A tyrosine on one helix of a bacterial GIY-YIG domain-containing protein sits at the centre of this site, between an arginine on the same helix and a neighbouring strand. The binder is a nanobody, numbered sequentially rather than by an antibody scheme.

Target: MTWYFYVVQTVKGALYAGITTNVRRRYHEHVTGSRKAAKFLRANPPSKLVFKCRIGSRSLALKVEYRFKRLPKRSKEAIIRTGVLHFDRKSGEIQQ

Starting nanobody: QVQLVESGGGLVQAGGSLRLSCAASGFTPDVYIMHWYRQAPGKEREWVAAIISVNGRTHYADSVKGRFTISRDNAKNTVYLQMNSLKPEDTAVYYCNVNFVDESNEHIDYWGQGTQVTVSA

Predicted structure:
Amino acid sequence: MTWYFYVVQTVKGALYAGITTNVRRRYHEHVTGSRKAAKFLRANPPSKLVFKCRIGSRSLALKVEYRFKRLPKRSKEAIIRTGVLHFDRKSGEIQQ
Amino acid sequence: QVQLVESGGGLVQAGGSLRLSCAASGFTPDVYIMHWYRQAPGKEREWVAAIISVNGRTHYADSVKGRFTISRDNAKNTVYLQMNSLKPEDTAVYYCNVNFVDESNEHIDYWGQGTQVTVSA
């Protein structure tokens, strides 16, 4: 089962990062504001999906998510703008 | 293939009104978000308003709240932006944008060509 990393931008411009095995299903859950939607996105409506990439294992996807959330906003925006996420496949450390 | 065609732009005096249209084709009705963005000369593109397909919920940027109304006609597959009490600072190219994830799990992010709105003092 392949895990994906994704980023949603809210209408106010905030970024929400997550992981899932099915980006379409998870995105729809967030957009509709269902009980399955993240609490943050129920309070801060999503505007669009701005990034996704295939990671692999759940463990690696969780590491990548954790590291991304700790990046400076400028670095997060660069990844989104370029569409490129480089990470160490053992540690999940995000490069550059 | 997704297509978005904006219309309704023009020149209007401050305090006036315009209605923009965005005719959409090439995708089936599903869970999606339609947006209006605008870009003034020398500035970054900014978000204006959004409408969510499944529940009709709307959202607005603070700068236009109370003056602009986004709406959707499902029968015509068309989204509108009613702009009232226009100000010179509303002068920009207005873009329609649709965002969704399709049945093949592909992220679709389509933009129209834009329509010019000019508000004279």

Structures and effects alike are computed, with nothing measured. Each mutant is compared with the reference, the best design so far.

## Mutant 1: V31H+F100L

In CDR1, binder Val31 packs against target His28 and Val31, while Phe100 in CDR3 grazes target Tyr27. Predicted affinity drops sharply after V31H+F100L. No reliable pose emerges, so neither edit can be singled out.

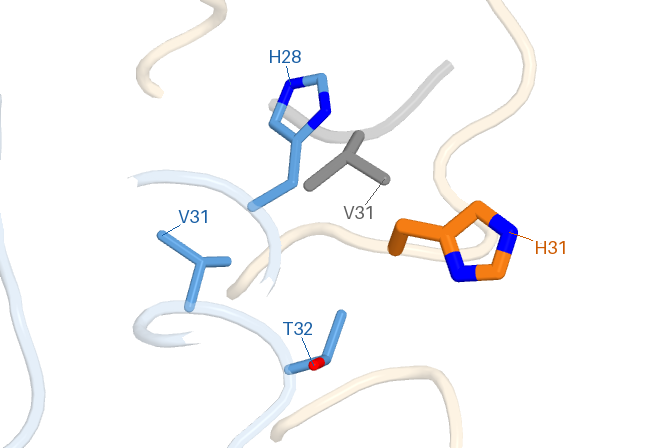
V31H by target His28, Val31 and Thr32, with the old side chain gray, the new one orange and the target blue. In every panel, a dashed line is a polar contact in that particular model; the text follows the consensus of the predictions, so the two can differ.

## Mutant 2: N105P

Asn105 in CDR3 hydrogen-bonds to the backbone of target Arg24. With N105P, modelled binding goes down. Proline, which cannot donate that bond, rests on target Lys52. Binder Glu103 gains contacts, but binder His35 and Val101 lose backbone hydrogen bonds, suggesting that the rigid ring shifts the fit.

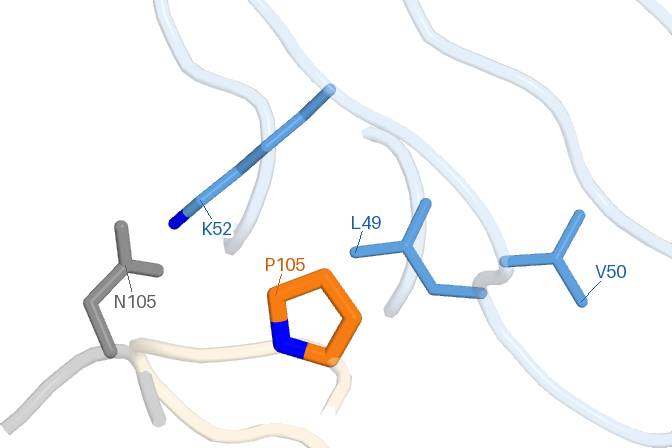
N105P near target Leu49, Val50 and Lys52, with the old binder laid onto the new pose.

## Mutant 3: V54I+H59W

In CDR2, Val54 touches target Thr32, and His59 touches target Val11 and Pro45. V54I+H59W is predicted to be essentially level with the reference. Isoleucine keeps Thr32 and tryptophan keeps only Pro45, so the extra bulk finds no new partner.

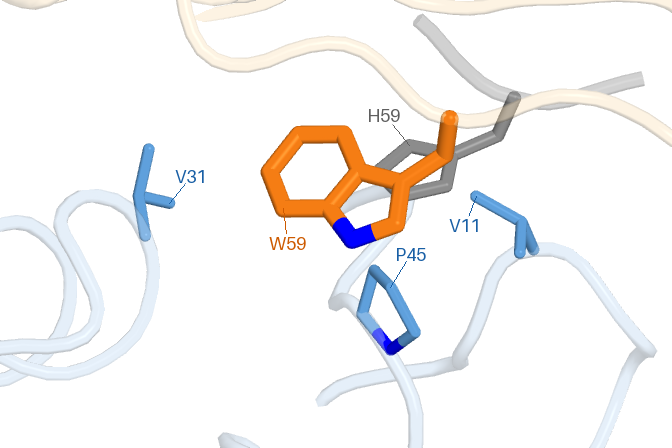
H59W with target Val11, Val31 and Pro45.

## Mutant 4: E103P+D109E

In CDR3, Glu103 barely reaches target Arg24, and Asp109 barely reaches target Lys48. E103P+D109E is a large improvement for predicted binding and becomes the reference. The longer Glu109 forms a salt bridge with Lys48, and binder Glu106 gains one with target Lys52, although binder Val31 and His107 each lose a contact. Pro103 still only brushes Arg24. Charge pairing plausibly helps, but neither edit is tested alone.

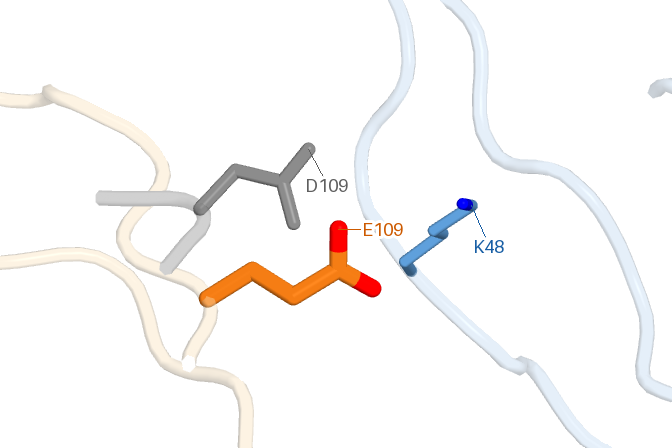
D109E beside target Lys48.

## Mutant 5: H35R

His35 in CDR1 packs on target Ser47 and hydrogen-bonds to its backbone. Computed affinity falls steeply with H35R. Arginine makes hydrogen bonds to Ser47, but the packing goes, as does that of binder Asn99 on target Lys48. A long, charged side chain probably fits poorly here.

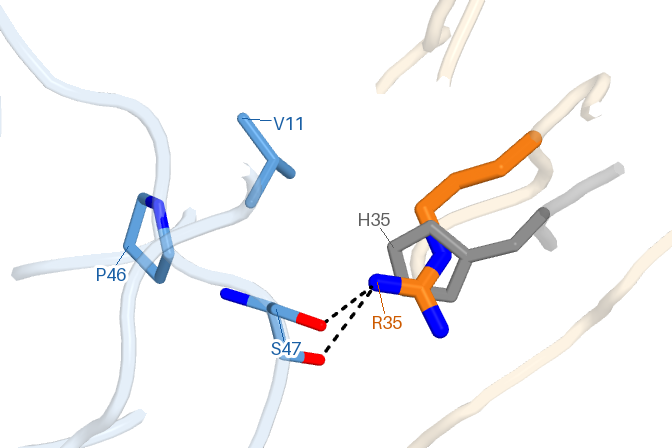
H35R with target Val11, Pro46 and Ser47.

## Mutant 6: I33N

Ile33 in CDR1 lies against target Val31 and Ser47. With I33N, predicted binding goes far down. The complex has no dependable pose, plausibly because a polar amide cannot replace isoleucine's hydrophobic packing.

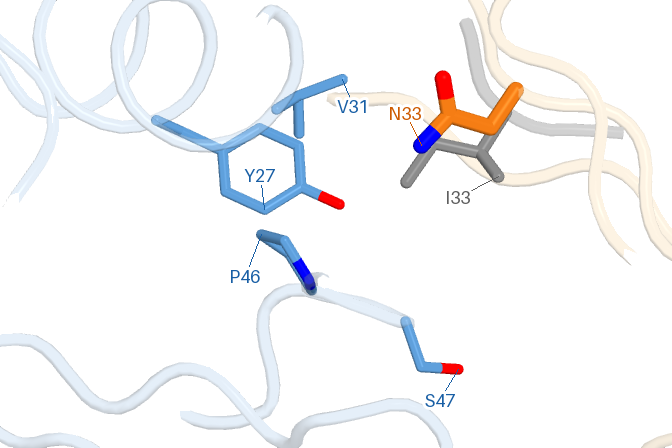
I33N laid onto the earlier design's pose, near target Tyr27, Val31, Pro46 and Ser47.

## Mutant 7: I33F+N99G

Ile33 touches target Val31 and Ser47, while Asn99 in CDR3 hydrogen-bonds to target Tyr27 and the Ser47 backbone and packs on Lys48. I33F+N99G is a predicted regression from the reference. Phenylalanine keeps Val31 but trades Ser47 for Pro46, glycine makes no lasting contact, and binder His35 loses Ser47. The ring may be too bulky, though the two edits are confounded.

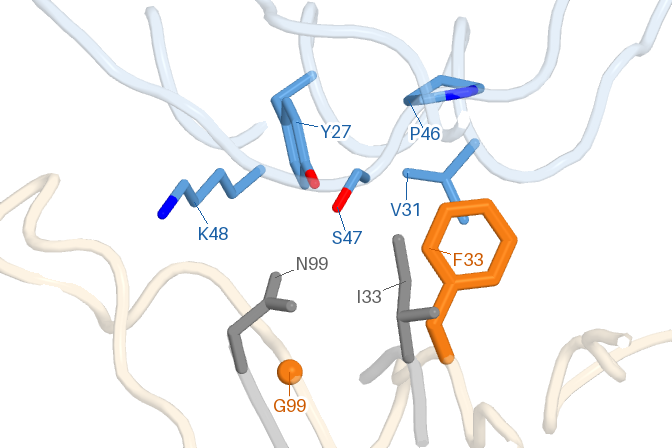
I33F+N99G with target Tyr27, Val31, Pro46, Ser47 and Lys48.

## Mutant 8: H107Y

His107 in CDR3 rests on target Lys48 and Leu49. H107Y improves modelled binding and is carried forward. Tyrosine has the same partners, and its larger ring may cover their nonpolar parts better. The contacts alone don't explain the gain, since binder Asp62 and Glu109 lose their salt bridges.

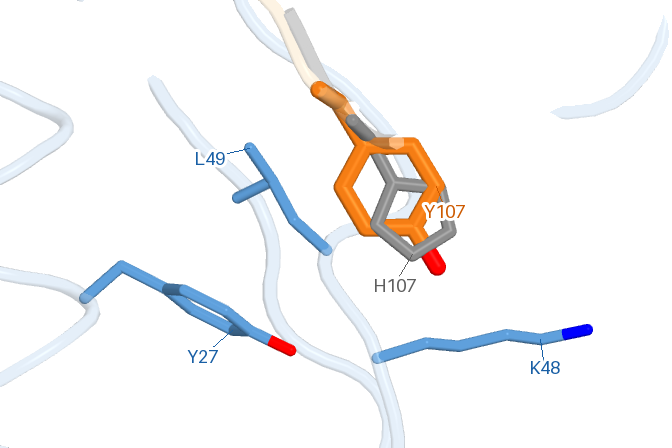
H107Y with target Tyr27, Lys48 and Leu49.

## Mutant 9: S104R

Ser104 in CDR3 has no consistent partner on the target. Predicted affinity is about the same after S104R. Arginine finds no partner either, so this position probably faces solvent.

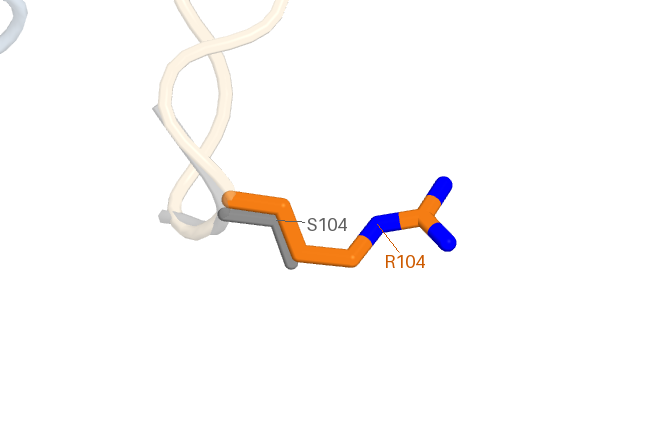
S104R, with no target residue close enough to draw.

## Mutant 10: D30E+N55G+R57Y+N99W

Asp30 in CDR1 skims target Arg24. In CDR2, Asn55 and Arg57 hydrogen-bond to the backbone of target Thr32, and Arg57 also to that of Gly33. Asn99 contacts target Tyr27, Ser47 and Lys48. With all four replaced, computed binding plunges, and no trustworthy pose remains. Lost CDR2 hydrogen bonds or crowding by tryptophan could each be responsible.

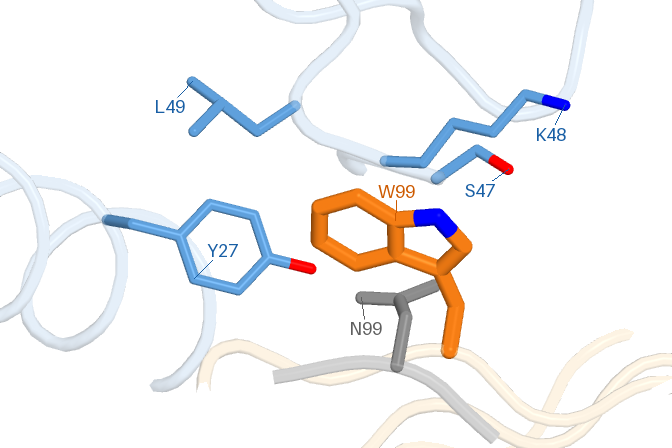
N99W with target Tyr27, Ser47, Lys48 and Leu49.

## Mutant 11: I33S+N105I

Ile33 packs on target Val31 and Ser47, and Asn105 bonds to the target Arg24 backbone. I33S+N105I is predicted to fall far behind the reference. Ile105 gains contacts with target Val23 and Lys52, but Ser33 hardly reaches Val31, and binder His35 loses Ser47. Given I33N, the polar residue at 33 is the likelier cause.

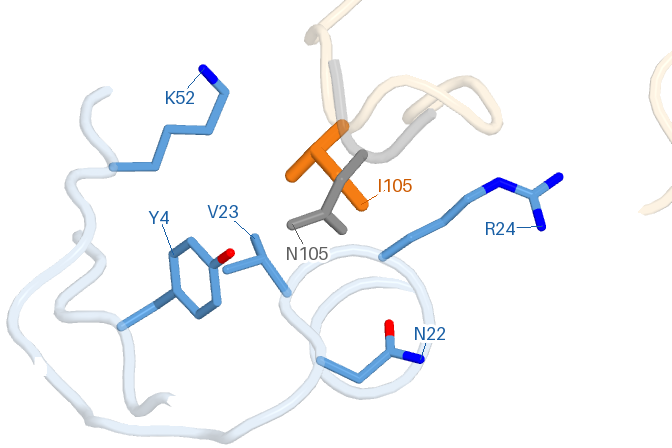
N105I with target Tyr4, Asn22, Val23, Arg24 and Lys52.

## Mutant 12: D102S

Asp102 in CDR3 makes a backbone hydrogen bond with target Arg24. D102S is a neutral change for predicted binding. Serine keeps the bond, which suggests that the acidic side chain adds little.

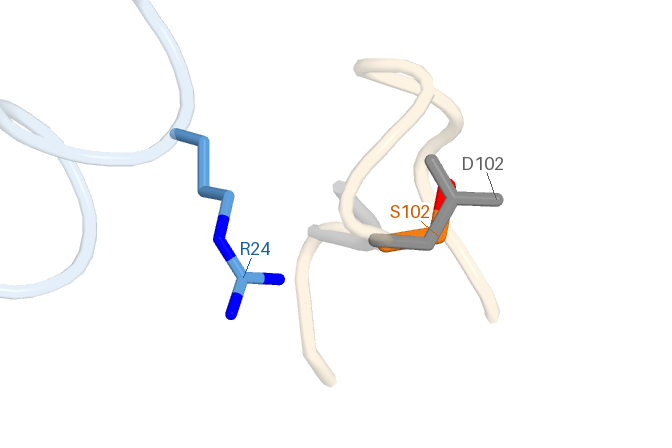
D102S beside target Arg24.

## Mutant 13: V31T+F100I

Binder Val31 now packs only on target His28, and Phe100 just brushes target Tyr27. Modelled affinity decreases greatly after V31T+F100I, and the pose is uncertain. As in mutant 1, position 31 turns polar while 100 loses its ring, and either could matter.

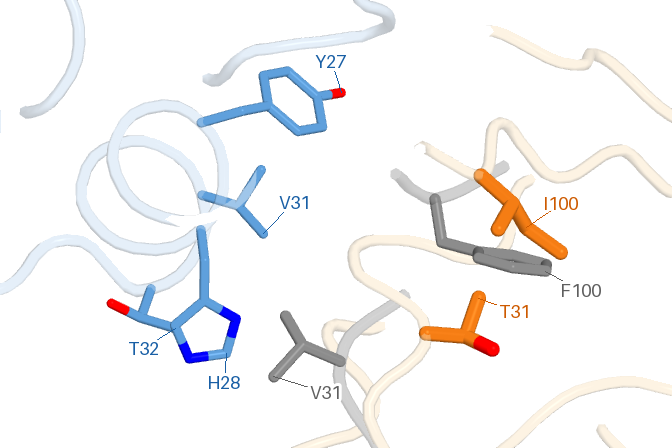
V31T+F100I with target Tyr27, His28, Val31 and Thr32.

## Mutant 14: Y107W

Tyr107 covers target Lys48 and Leu49. With Y107W, predicted binding goes down a long way. Tryptophan keeps both and adds target Tyr27, but binder Ile33 loses Ser47 and binder Asn99 loses Lys48. The double ring seems to push neighbouring contacts apart.

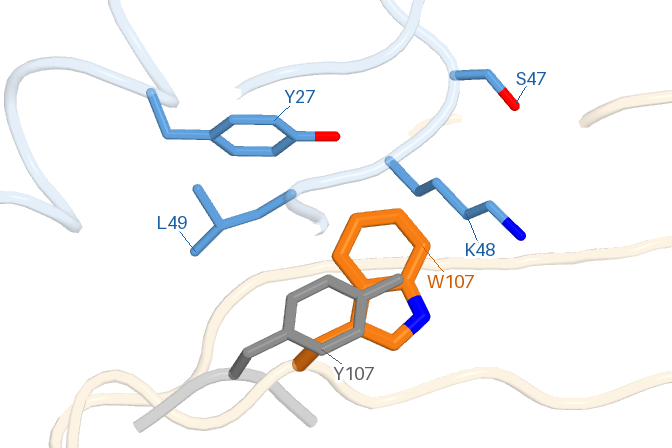
Y107W with target Tyr27, Ser47, Lys48 and Leu49.

## Mutant 15: P29A+N99G+F100W+N105G

Pro29 in CDR1 has no regular target contact, and Phe100 grazes target Tyr27. Asn99 engages target Tyr27, Ser47 and Lys48, and Asn105 the Arg24 backbone. The combination is a predicted improvement and becomes the new reference.

Ala29, Gly99 and Trp100 make no stable target contact, and Gly105 only skims target Val23, Leu49 and Lys52. Elsewhere, binder Val101 regains target Leu49, binder Asp62 pairs again with target Lys12, and binder His35 swaps its earlier Ser47 contacts for a side-chain hydrogen bond. The glycines may let CDR3 settle differently, but no edit is isolated, and N99G was also in the weaker-scoring mutant 7.

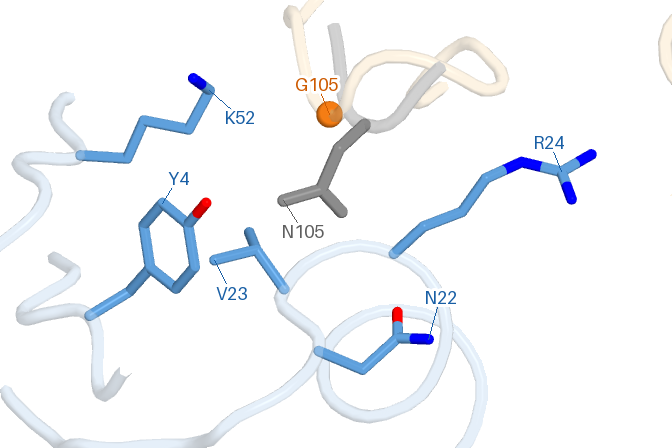
N105G with target Tyr4, Asn22, Val23, Arg24 and Lys52.

## Mutant 16: P103R

Pro103 sits at the edge of target Arg24. P103R makes no real difference to computed binding. It brings two positive charges close together, but flexible side chains can probably tolerate that at the rim.

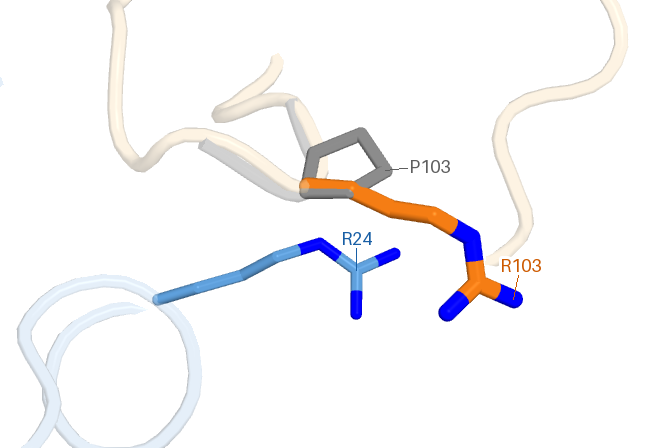
P103R beside target Arg24.

## Mutant 17: H35Q+H59L+V101Q+E109W

His35 hydrogen-bonds to target Ser47, and His59 packs on target Pro45. Val101 touches target Arg24, Tyr27 and Leu49, and Glu109 is again paired with target Lys48. Predicted affinity collapses after these four edits, leaving no credible pose. Making position 101 polar and removing the charge at 109 are both plausible, unseparated causes.

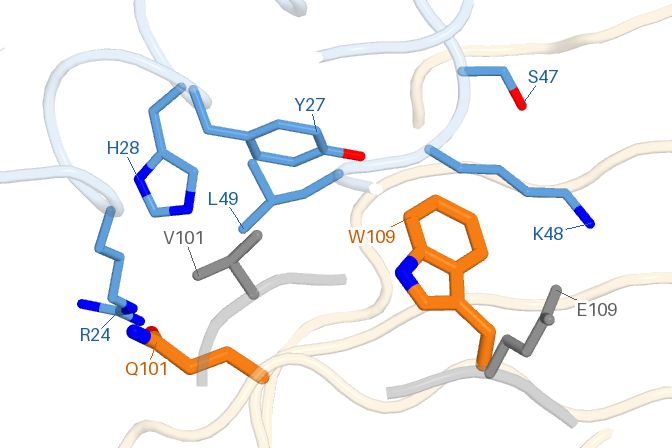
V101Q+E109W laid onto the earlier design's pose, near target Arg24, Tyr27, His28, Ser47, Lys48 and Leu49.

## The final design and what the target wants

Mutant 15 is the best overall, with a confidently modelled interface and far better predicted binding than the start. It carries P29A+N99G+F100W+E103P+N105G+H107Y+D109E.

Final nanobody: QVQLVESGGGLVQAGGSLRLSCAASGFTADVYIMHWYRQAPGKEREWVAAIISVNGRTHYADSVKGRFTISRDNAKNTVYLQMNSLKPEDTAVYYCNVGWVDPSGEYIEYWGQGTQVTVSA

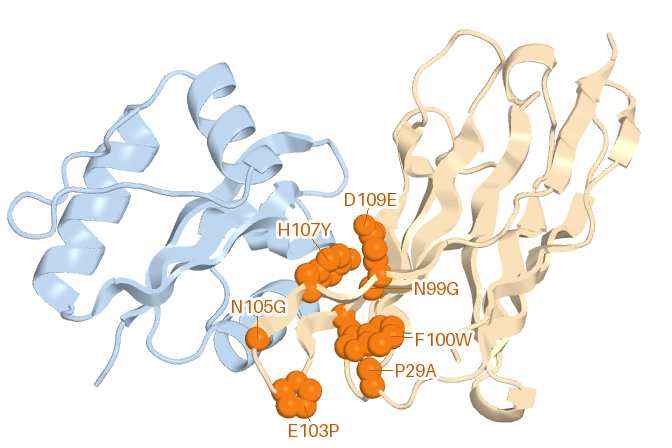
The final complex, with the target pale blue, the binder pale orange and side chains that differ from the start as orange spheres.

The predictions favor well-fitted packing at the centre: binder Ile33 on target Val31 and Ser47, a compact His35 by Ser47, and Tyr107 on Lys48 and Leu49. Single edits support those three choices. Less directly, they favor keeping binder Val101 against target Tyr27, Val31 against target His28, and an aromatic residue at 100.

Around that centre, the best model pairs binder Glu109, Glu106 and Asp62 with target Lys48, Lys52 and Lys12, and binder Asn55 and Arg57 bond to the target backbone at the helix's end. Binder positions 102 to 104 appear tolerant, as do 54 and 59 for the larger residues tried.

The predictions argue against a polar residue at binder position 33, arginine at 35, proline at 105 and tryptophan at 107, whose extra contact comes at its neighbours' expense.